# Reading an antibody interface with a Ferroplasma DNA polymerase beta subunit

The starting design is an antibody Fv whose heavy and light loops sit across helices, strands and loops of the DNA polymerase beta subunit from Ferroplasma.

Target, possibly one domain of the protein: MQKKYSNSVPKIYKLDYKLIMDKLKEYANRCEAKGSVLTILIGSLAKKDYSPFSDADIVIINKTQKNIIDFLAPDMPIDIEPRLYTINEIYNMSKEKKRIVYEMVKNGIVLSGDKDLLDKIRELYYR

Starting design: VH: QVQLVQSGAEVKKPGASVKVSCKASGYTFTSYDIHWVRQAPGQGLEWMGYIRILTGRAKYNEKFKGKATMTSDTSASTAYMELSSLRSDDTAVYYCARGEPQYFALDYWGQGTTVTVSS VL: DIVMTQSPSTLSASVGDRVTITCKASQSIEIGLAWYQQKPGKAPKLLISDASKLQSGVPSRFSGSGSGTEFTLTISSLQPDDFATYFCQQDLSKPYTFGQGTKLEIK

This is the structural model for those sequences.
């Protein structure tokens, strides 16, 4: 299958990445205002292996179950793919070695919230 | 008892279209993606794309953009794939399969739908 | 697109043998690899996810290993039910490509 390459492009897309990351941190602040305790970017944007059409895959951890509709963000310059979990759900997923937890602990970028919670998640995943 | 049951075999002429259905039961339909995979006679497996049932958004293997259209009807717990402008090399078995959103393995598969395109 | 290359394409073995099937990715897929078993006229069946996680109900003689670009599926003691075609699939980066398959035949 084909790799996507820019032909003879003099500009580097790093500047677009910073703008996107700033907007994602604004989104994470909105999550925190709604009670979210940890918001982590995963996927191609976290790994800096992205294209102009990449989604932002965001794990959002709350103390209680939340409705995903409250976390949609059609106003963002990039499509947001939110993944909502409670603390207990993410702990169980960590013990089960779910791939999304692997991505959080290996490649994740914390956008907001409790880094000690991430350390606990990492401990459970590798135990 | 997760189950995916697909519609029956189809014989079509070149240029026609076909719509394959995949009815899900035994789980919360909106919690998973439905993927479509094809297997030409005597060949391997080829991933065609998926539809995220929760949002109704589909993502396609670029090879099948314009050929395949993936939709769903959540009230019927059914996913669909329509193939347009059929050619003889579209002859294959088409599978639907369930995957967790994003970091998946395809844990349950439909029985397959054979589509034969001949003049 | 990430190319998945399986080896061997065909493997002849006897009941009781230990067999190993290899899958190579054209670039790193980390642990994003699944193994499927397919018998003639049947849909594929998931055996292993995330390179090494055994699916519920799959016999423990099946195991998977590897990360990055090289992966193996091992059957520790081949049983008559294991004669089938095996496929690997990467599920890290779209499109989620399959290997070409390895047909495991009775010797």
């Amino acid at each position: 299958m084909q790799k996507k390459y820019s032909n003879s492009v003099p500009k580097i897309y790093k500047l677009d990445y910073k703008l996107i990351m700033d907007k994602l941190k604004e989104y994470a602040n909105r999550c925190e205002a709604k009670g979210s305790v940890l918001t982590i970017l995963i996927g191609s944007l976290a790994k800096k292996d992205y294209s102009p059409f990449s989604d932002a895959d965001i794990v959002i951890i709350n103390k209680t179950q939340k409705n995903i509709i409250d976390f949609l963000a059609p106003d963002m310059p990039i499509d947001i793919e939110p993944r909502l979990y409670t603390i207990n759900e993410i702990y169980n997923m960590s013990k089960e070695k779910k791939r999304i937890v692997y991505e959080m602990v290996k490649n994740g970028i914390v956008l907001s919230g409790d880094k000690d919670l991430l350390d606990k998640i990492r401990e459970l995943y590798y135990r | 008892q997760v189950q995916l049951v697909q519609s029956g075999a189809e014989v079509k002429k070149p240029g026609a279209s076909v719509k394959v259905s995949c009815k899900a039961s035994g789980y919360t339909f909106t919690s998973y993606d439905i993927h479509w995979v094809r297997q030409a006679p005597g060949q391997g497996l080829e991933w065609m794309g998926y539809i995220r049932i929760l949002t109704g958004r589909a993502k396609y293997n670029e090879k099948f953009k314009g050929k395949a259209t993936m939709t769903s009807d959540t009230s019927a717990s059914t996913a669909y794939m329509e193939l347009s402008s059929l050619r003889s090399d579209d002859t294959a078995v088409y599978y639907c399969a369930r995957g967790e959103p994003q970091y998946f393995a395809l844990d349950y598969w439909g029985q397959g739908t054979t589509v034969t395109v001949s003049s | 697109d990430i190319v998945m290359t399986q080896s061997p394409s065909t493997l002849s073995a006897s009941v009781g043998d230990r067999v190993t099937i290899t899958c190579k990715a054209s670039q790193s897929i980390e642990i994003g690899l699944a193994w499927y078993q397919q018998k003639p006229g049947k849909a594929p069946k998931l055996l292993i996810s995330d390179a090494s996680k055994l699916q519920s109900g799959v016999p423990s003689r099946f195991s998977g290993s590897g990360s990055g670009t090289e992966f193996t599926l091992t059957i520790s003691s081949l049983q008559p039910d294991d004669f089938a075609t095996y496929f690997c699939q990467q599920d890290l980066s779209k499109p989620y490509t399959f290997g070409q398959g390895t047909k495991l035949e009775i010797k």

Numbering is sequential along each chain, and antibody residues are marked heavy or light. Heavy Arg52 and Lys59 form salt bridges with target Glu81 and Asp55, while heavy Leu54 rests on target Ile68. Light Asp50 and Asp91 pair with target Arg99, and light Glu30 and Ile31 lie against target Tyr102.

All structures and outcomes here are computed predictions, and real binding may differ. Each mutant is compared with the baseline, the best design so far.

## Heavy K59T

What happens when threonine replaces this CDR-H2 lysine?

Result: The mutant underperforms in silico. Heavy Lys59 pairs with target Asp55, and a short, neutral threonine cannot keep that salt bridge. This loss is the likely cause, though the mutant has no reliable pose to inspect.

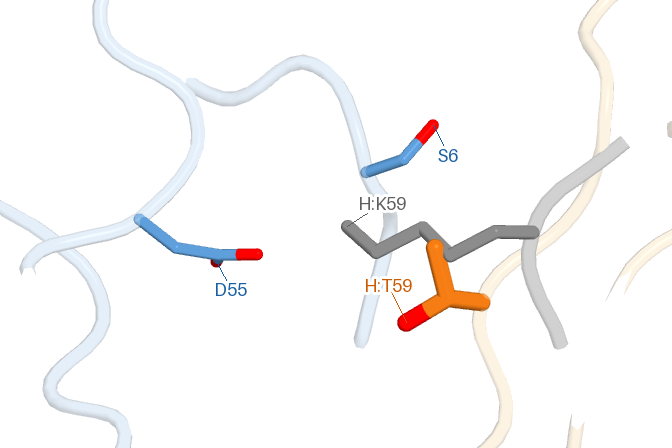
Heavy K59T, with the old side chain in gray, the new one in orange, and target Ser6 and Asp55 in blue. Only one of the repeated predictions is pictured each time, with dashes for its possible hydrogen bonds; only those that persist from model to model count as bonds in the text.

## Heavy E100M

How does methionine fare in place of this CDR-H3 glutamate?

Result: The swap is predicted to impair binding severely. Heavy Glu100 only grazes target Lys98, and the mutant's placement is uncertain, so contacts explain little. Negative charge near that lysine may matter even without close pairing.

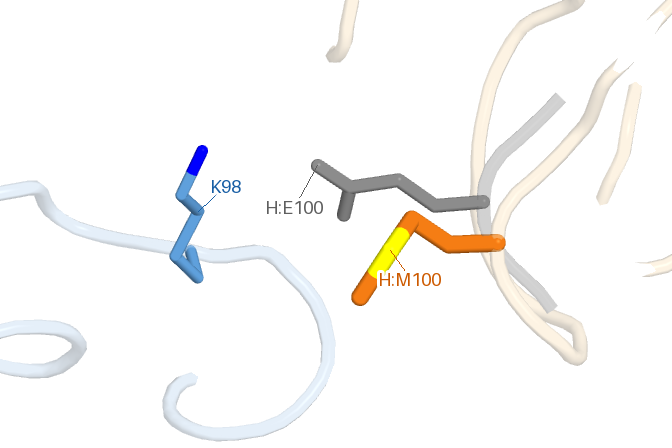
Heavy E100M with target Lys98.

## Light K53E

What does reversing a charge in CDR-L2 do?

Result: The modelled interface deteriorates sharply. Light Lys53 sits near the similarly charged target Lys98, so glutamate looks attractive on paper. Yet the mutant finds no dependable pose, and the contacts do not say why.

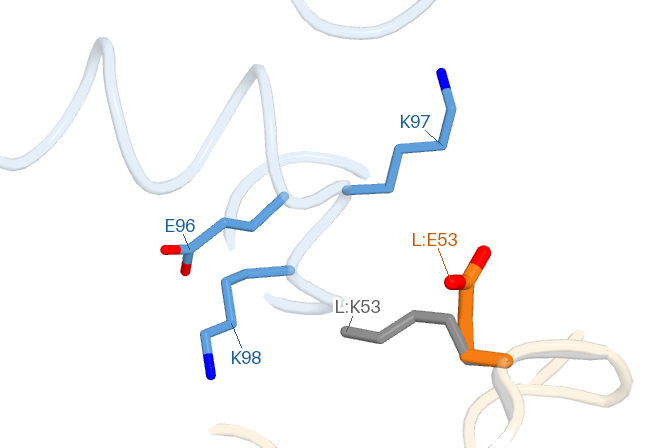
Light K53E laid onto the baseline's pose, with target Glu96, Lys97 and Lys98.

## Light D91T

What if this CDR-L3 aspartate becomes threonine?

Result: Predicted binding weakens. Light Asp91 forms a salt bridge with target Arg99, whereas threonine offers similar size without the charge. That probably accounts for the decline, although the new contacts cannot be assigned.

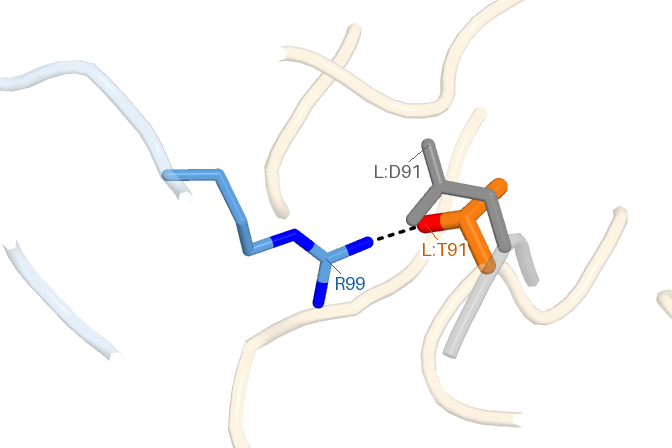
Light D91T beside target Arg99.

## Light D50Y

How does tyrosine compare with aspartate in CDR-L2?

Result: This mutant underperforms badly in silico. Light Asp50 lies against target Arg99 and balances its charge. With the mutant's pose unresolved, lost charge and added bulk are both plausible causes.

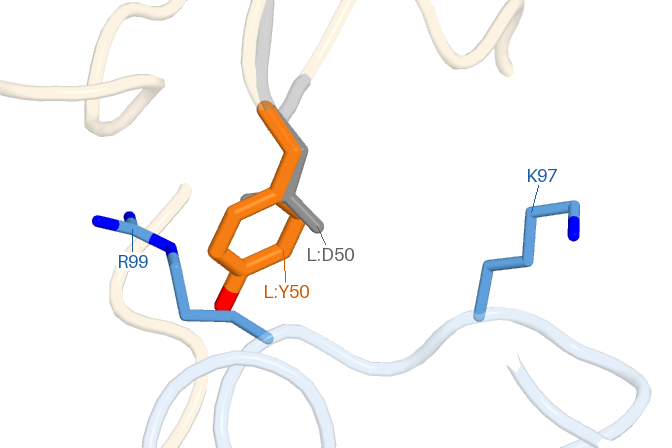
Light D50Y laid onto the baseline's pose, with target Lys97 and Arg99.

## Heavy Y103D

What follows when a CDR-H3 tyrosine becomes aspartate?

Result: The modelled interface improves greatly, and the swap enters the baseline. Heavy Tyr103 rests on target Glu103. The aspartate instead settles against target Lys98, forms a salt bridge with it, and hydrogen bonds to the backbone of target Arg99.

Neighbouring heavy Gln102 also gains packing against target Met93 and Lys98, plus a backbone hydrogen bond with target Arg99. A small acid seems to suit this basic patch and let the loop seat more closely.

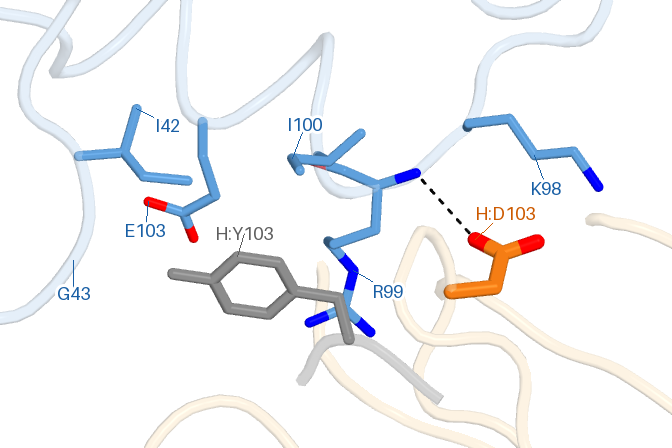
Heavy Y103D among target residues including Lys98, Arg99, Ile100 and Glu103.

## Light L33Y

What does tyrosine do in place of this CDR-L1 leucine?

Result: It is predicted to impair binding. Either side chain has only marginal contact with target Arg99, and light Glu30 no longer sits near the like charge of target Glu103. Neither observation explains the decline; the ring may disturb the antibody's own packing.

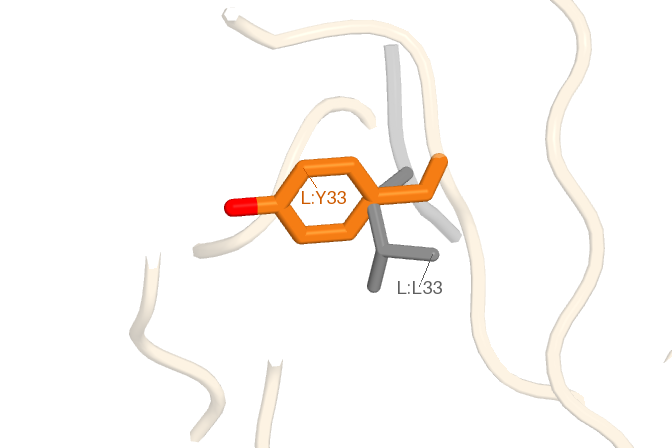
Light L33Y, with no target residue close enough to draw.

## Heavy F104Q

What if glutamine replaces this CDR-H3 phenylalanine?

Result: The modelled interface deteriorates greatly. Heavy Phe104 presses against target Arg99, which glutamine scarcely reaches. Heavy Gln102 also loses its packing with target Lys98 and its backbone bond to target Arg99, suggesting that the ring helps position the loop.

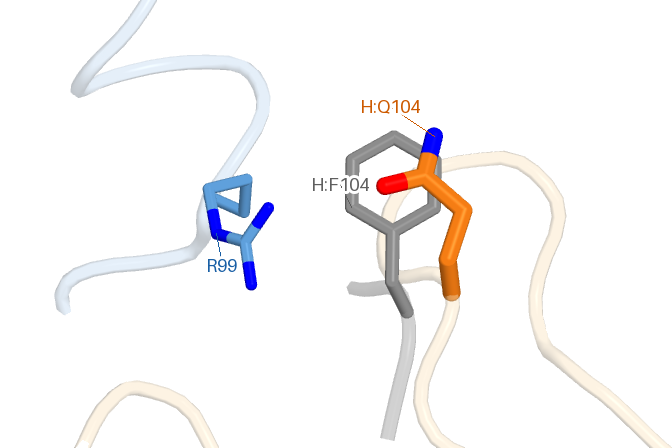
Heavy F104Q next to target Arg99.

## Heavy Q102D

How does another aspartate in CDR-H3 fare?

Result: The mutant falls behind the baseline in silico. Heavy Gln102 nestles among target Tyr85, Met93, Lys98 and Ile100, with backbone bonds to target Arg99 and Ile100. Aspartate gains a salt bridge to target Arg83 and a hydrogen bond to target Tyr85, but retains only the Ile100 packing.

Heavy Asp103 and Phe104 lose packing too, and light Asp91 loses a backbone hydrogen bond to target Arg99. The new charge pair apparently cannot repay the looser fit.

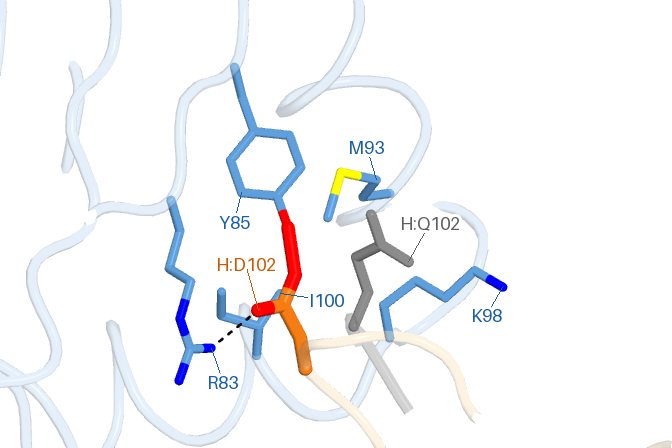
Heavy Q102D with target Arg83, Tyr85, Met93, Lys98 and Ile100.

## Light L92Y

What happens when this CDR-L3 leucine becomes tyrosine?

Result: The mutant outperforms in silico and becomes the baseline. Light Leu92 merely brushes target Lys47, Arg99 and Glu103, while tyrosine lies against Lys47 and makes a backbone hydrogen bond to it.

Light Ser93 gains a hydrogen bond to target Asp49 and heavy Lys59 packs against target Asp55, although light Asp91 loses its backbone bond to target Arg99. The flat ring probably gives the long side chain of target Lys47 a better resting surface.

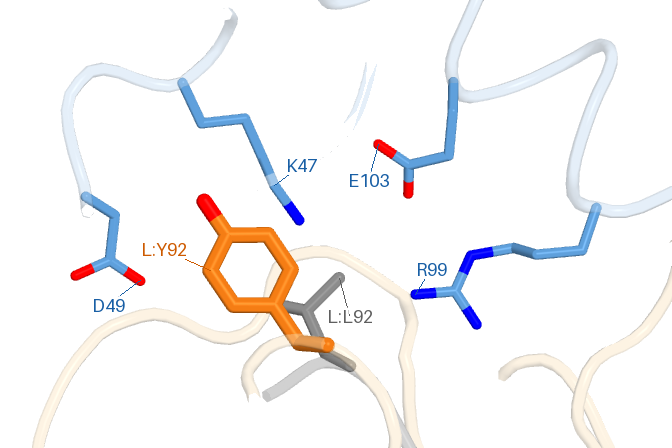
Light L92Y with target Lys47, Asp49, Arg99 and Glu103.

## Light E30Y

What does trading this CDR-L1 glutamate for tyrosine do?

Result: The modelled interface deteriorates. Tyrosine keeps the packing against target Tyr102 and Lys106 and removes a like charge near target Glu103. However, it lacks the hydrogen bonds that light Glu30 makes to target Tyr102 and Asn107, which appear to matter more.

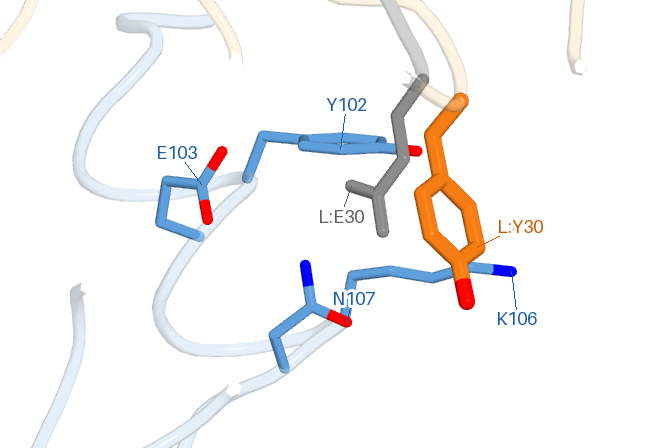
Light E30Y beside target Tyr102, Glu103, Lys106 and Asn107.

## Light I31S

How does serine compare with isoleucine in CDR-L1?

Result: Predicted binding drops steeply. Light Ile31 leans on target Tyr102, whereas serine makes no lasting target contact. Light Asp50 also loses packing with target Arg99, and light Lys53 loses a hydrogen bond to the backbone of target Glu96.

Hydrogen bonds appear from heavy Gln102 to target Tyr85 and from the light Asp91 backbone to target Arg99, but seemingly cannot replace the hydrophobic support.

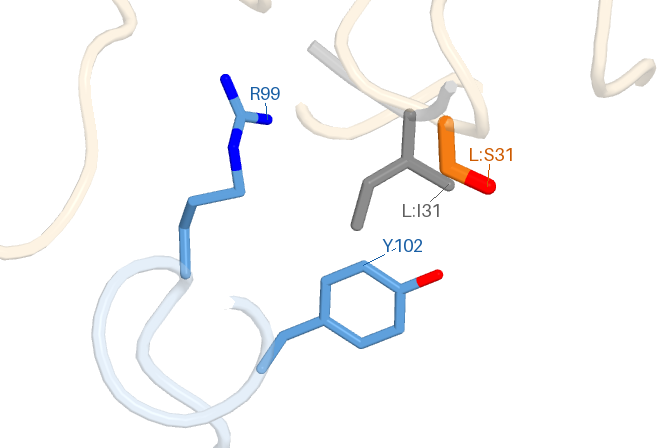
Light I31S with target Arg99 and Tyr102.

## Light Y92F

What happens when this tyrosine loses its hydroxyl?

Result: Predicted binding is essentially unchanged, and the baseline keeps tyrosine. Phenylalanine preserves the packing and backbone bond with target Lys47, while heavy Gln102 gains a hydrogen bond to target Tyr85. This points to the ring as the useful feature.

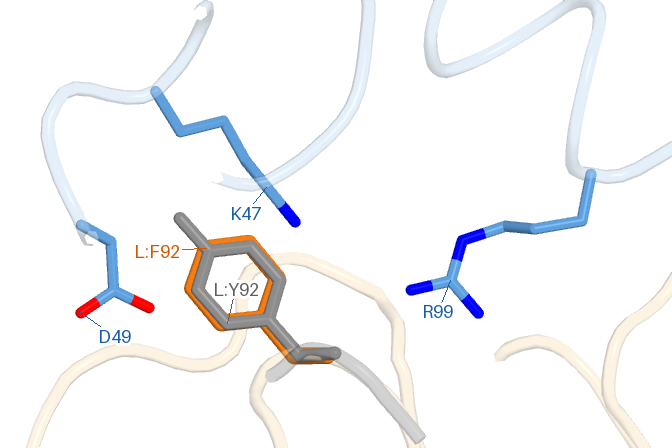
Light Y92F with target Lys47, Asp49 and Arg99.

## Light D91W

What if tryptophan takes this aspartate's place?

Result: The mutant underperforms by a wide margin in silico. The salt bridge to target Arg99 gives way to a glancing contact, and light Ser93 loses its bond to target Asp49. As with threonine, the missing charge probably hurts, and here bulk may add to the cost.

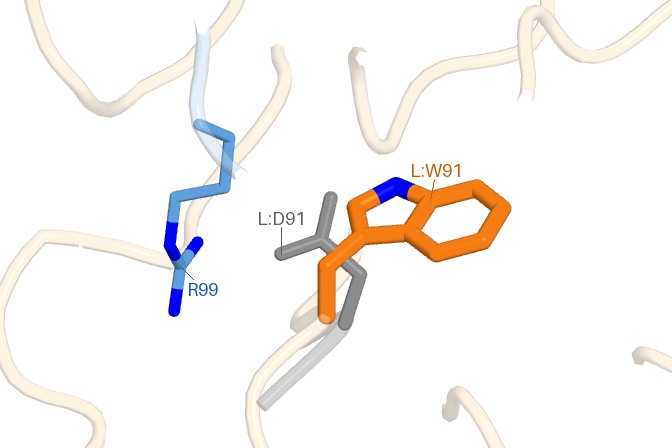
Light D91W beside target Arg99.

## Heavy E100D

What does shortening this CDR-H3 acid do?

Result: The swap is predicted to improve binding and is kept. In the baseline, heavy Glu100 now forms a salt bridge with target Lys98, which aspartate hardly contacts. Meanwhile, heavy Arg57 gains packing with target Asp79, and heavy Phe104 with target Ile100.

Given the methionine result, this position may need a nearby negative charge more than a direct bridge, with the shorter acid allowing a better fit elsewhere.

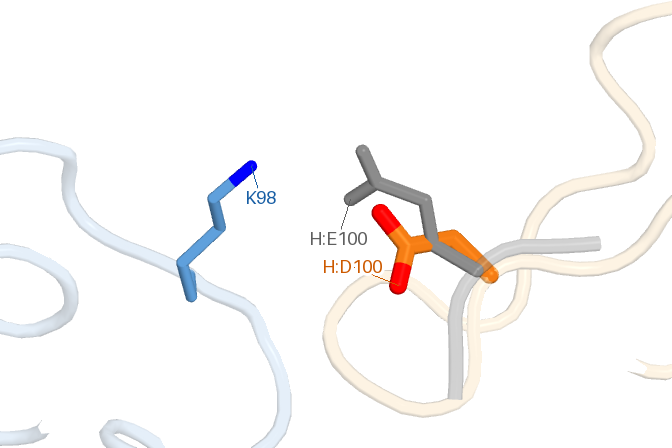
Heavy E100D with target Lys98.

## Heavy E100D/Y103D with light L92Y

The best design overall carries these three swaps and far outperforms the start in silico, with a confidently predicted interface.

Final design: VH: QVQLVQSGAEVKKPGASVKVSCKASGYTFTSYDIHWVRQAPGQGLEWMGYIRILTGRAKYNEKFKGKATMTSDTSASTAYMELSSLRSDDTAVYYCARGDPQDFALDYWGQGTTVTVSS VL: DIVMTQSPSTLSASVGDRVTITCKASQSIEIGLAWYQQKPGKAPKLLISDASKLQSGVPSRFSGSGSGTEFTLTISSLQPDDFATYFCQQDYSKPYTFGQGTKLEIK

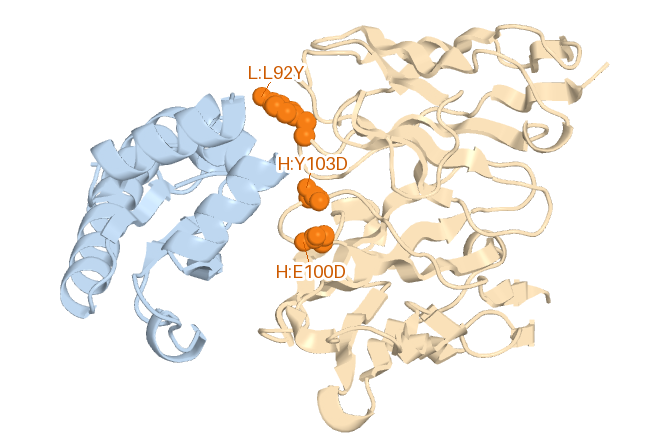
The whole final complex, with the target in pale blue, the binder in pale orange, and heavy E100D/Y103D and light L92Y as orange spheres.

## What this target wants from a binder

The predictions favor short acids around target Lys98 and Arg99: aspartates at heavy 103, light 50 and light 91 for salt bridges, and at heavy 100 close by. They also favor snug packing from heavy Gln102 and Phe104, hydrophobic light Ile31 against target Tyr102, and an aromatic ring at light 92 against target Lys47. Farther out, they favor keeping heavy Lys59 opposite target Asp55 and the hydrogen bonds of light Glu30.

Swaps to avoid include neutralizing these acids, making heavy Phe104 or light Ile31 polar, and placing tyrosine at light 33. Extra negative charge is not favored everywhere, since acids at heavy 102 and light 53 both impair predicted binding. A charge pair appears to help most when the surrounding packing and backbone bonds survive.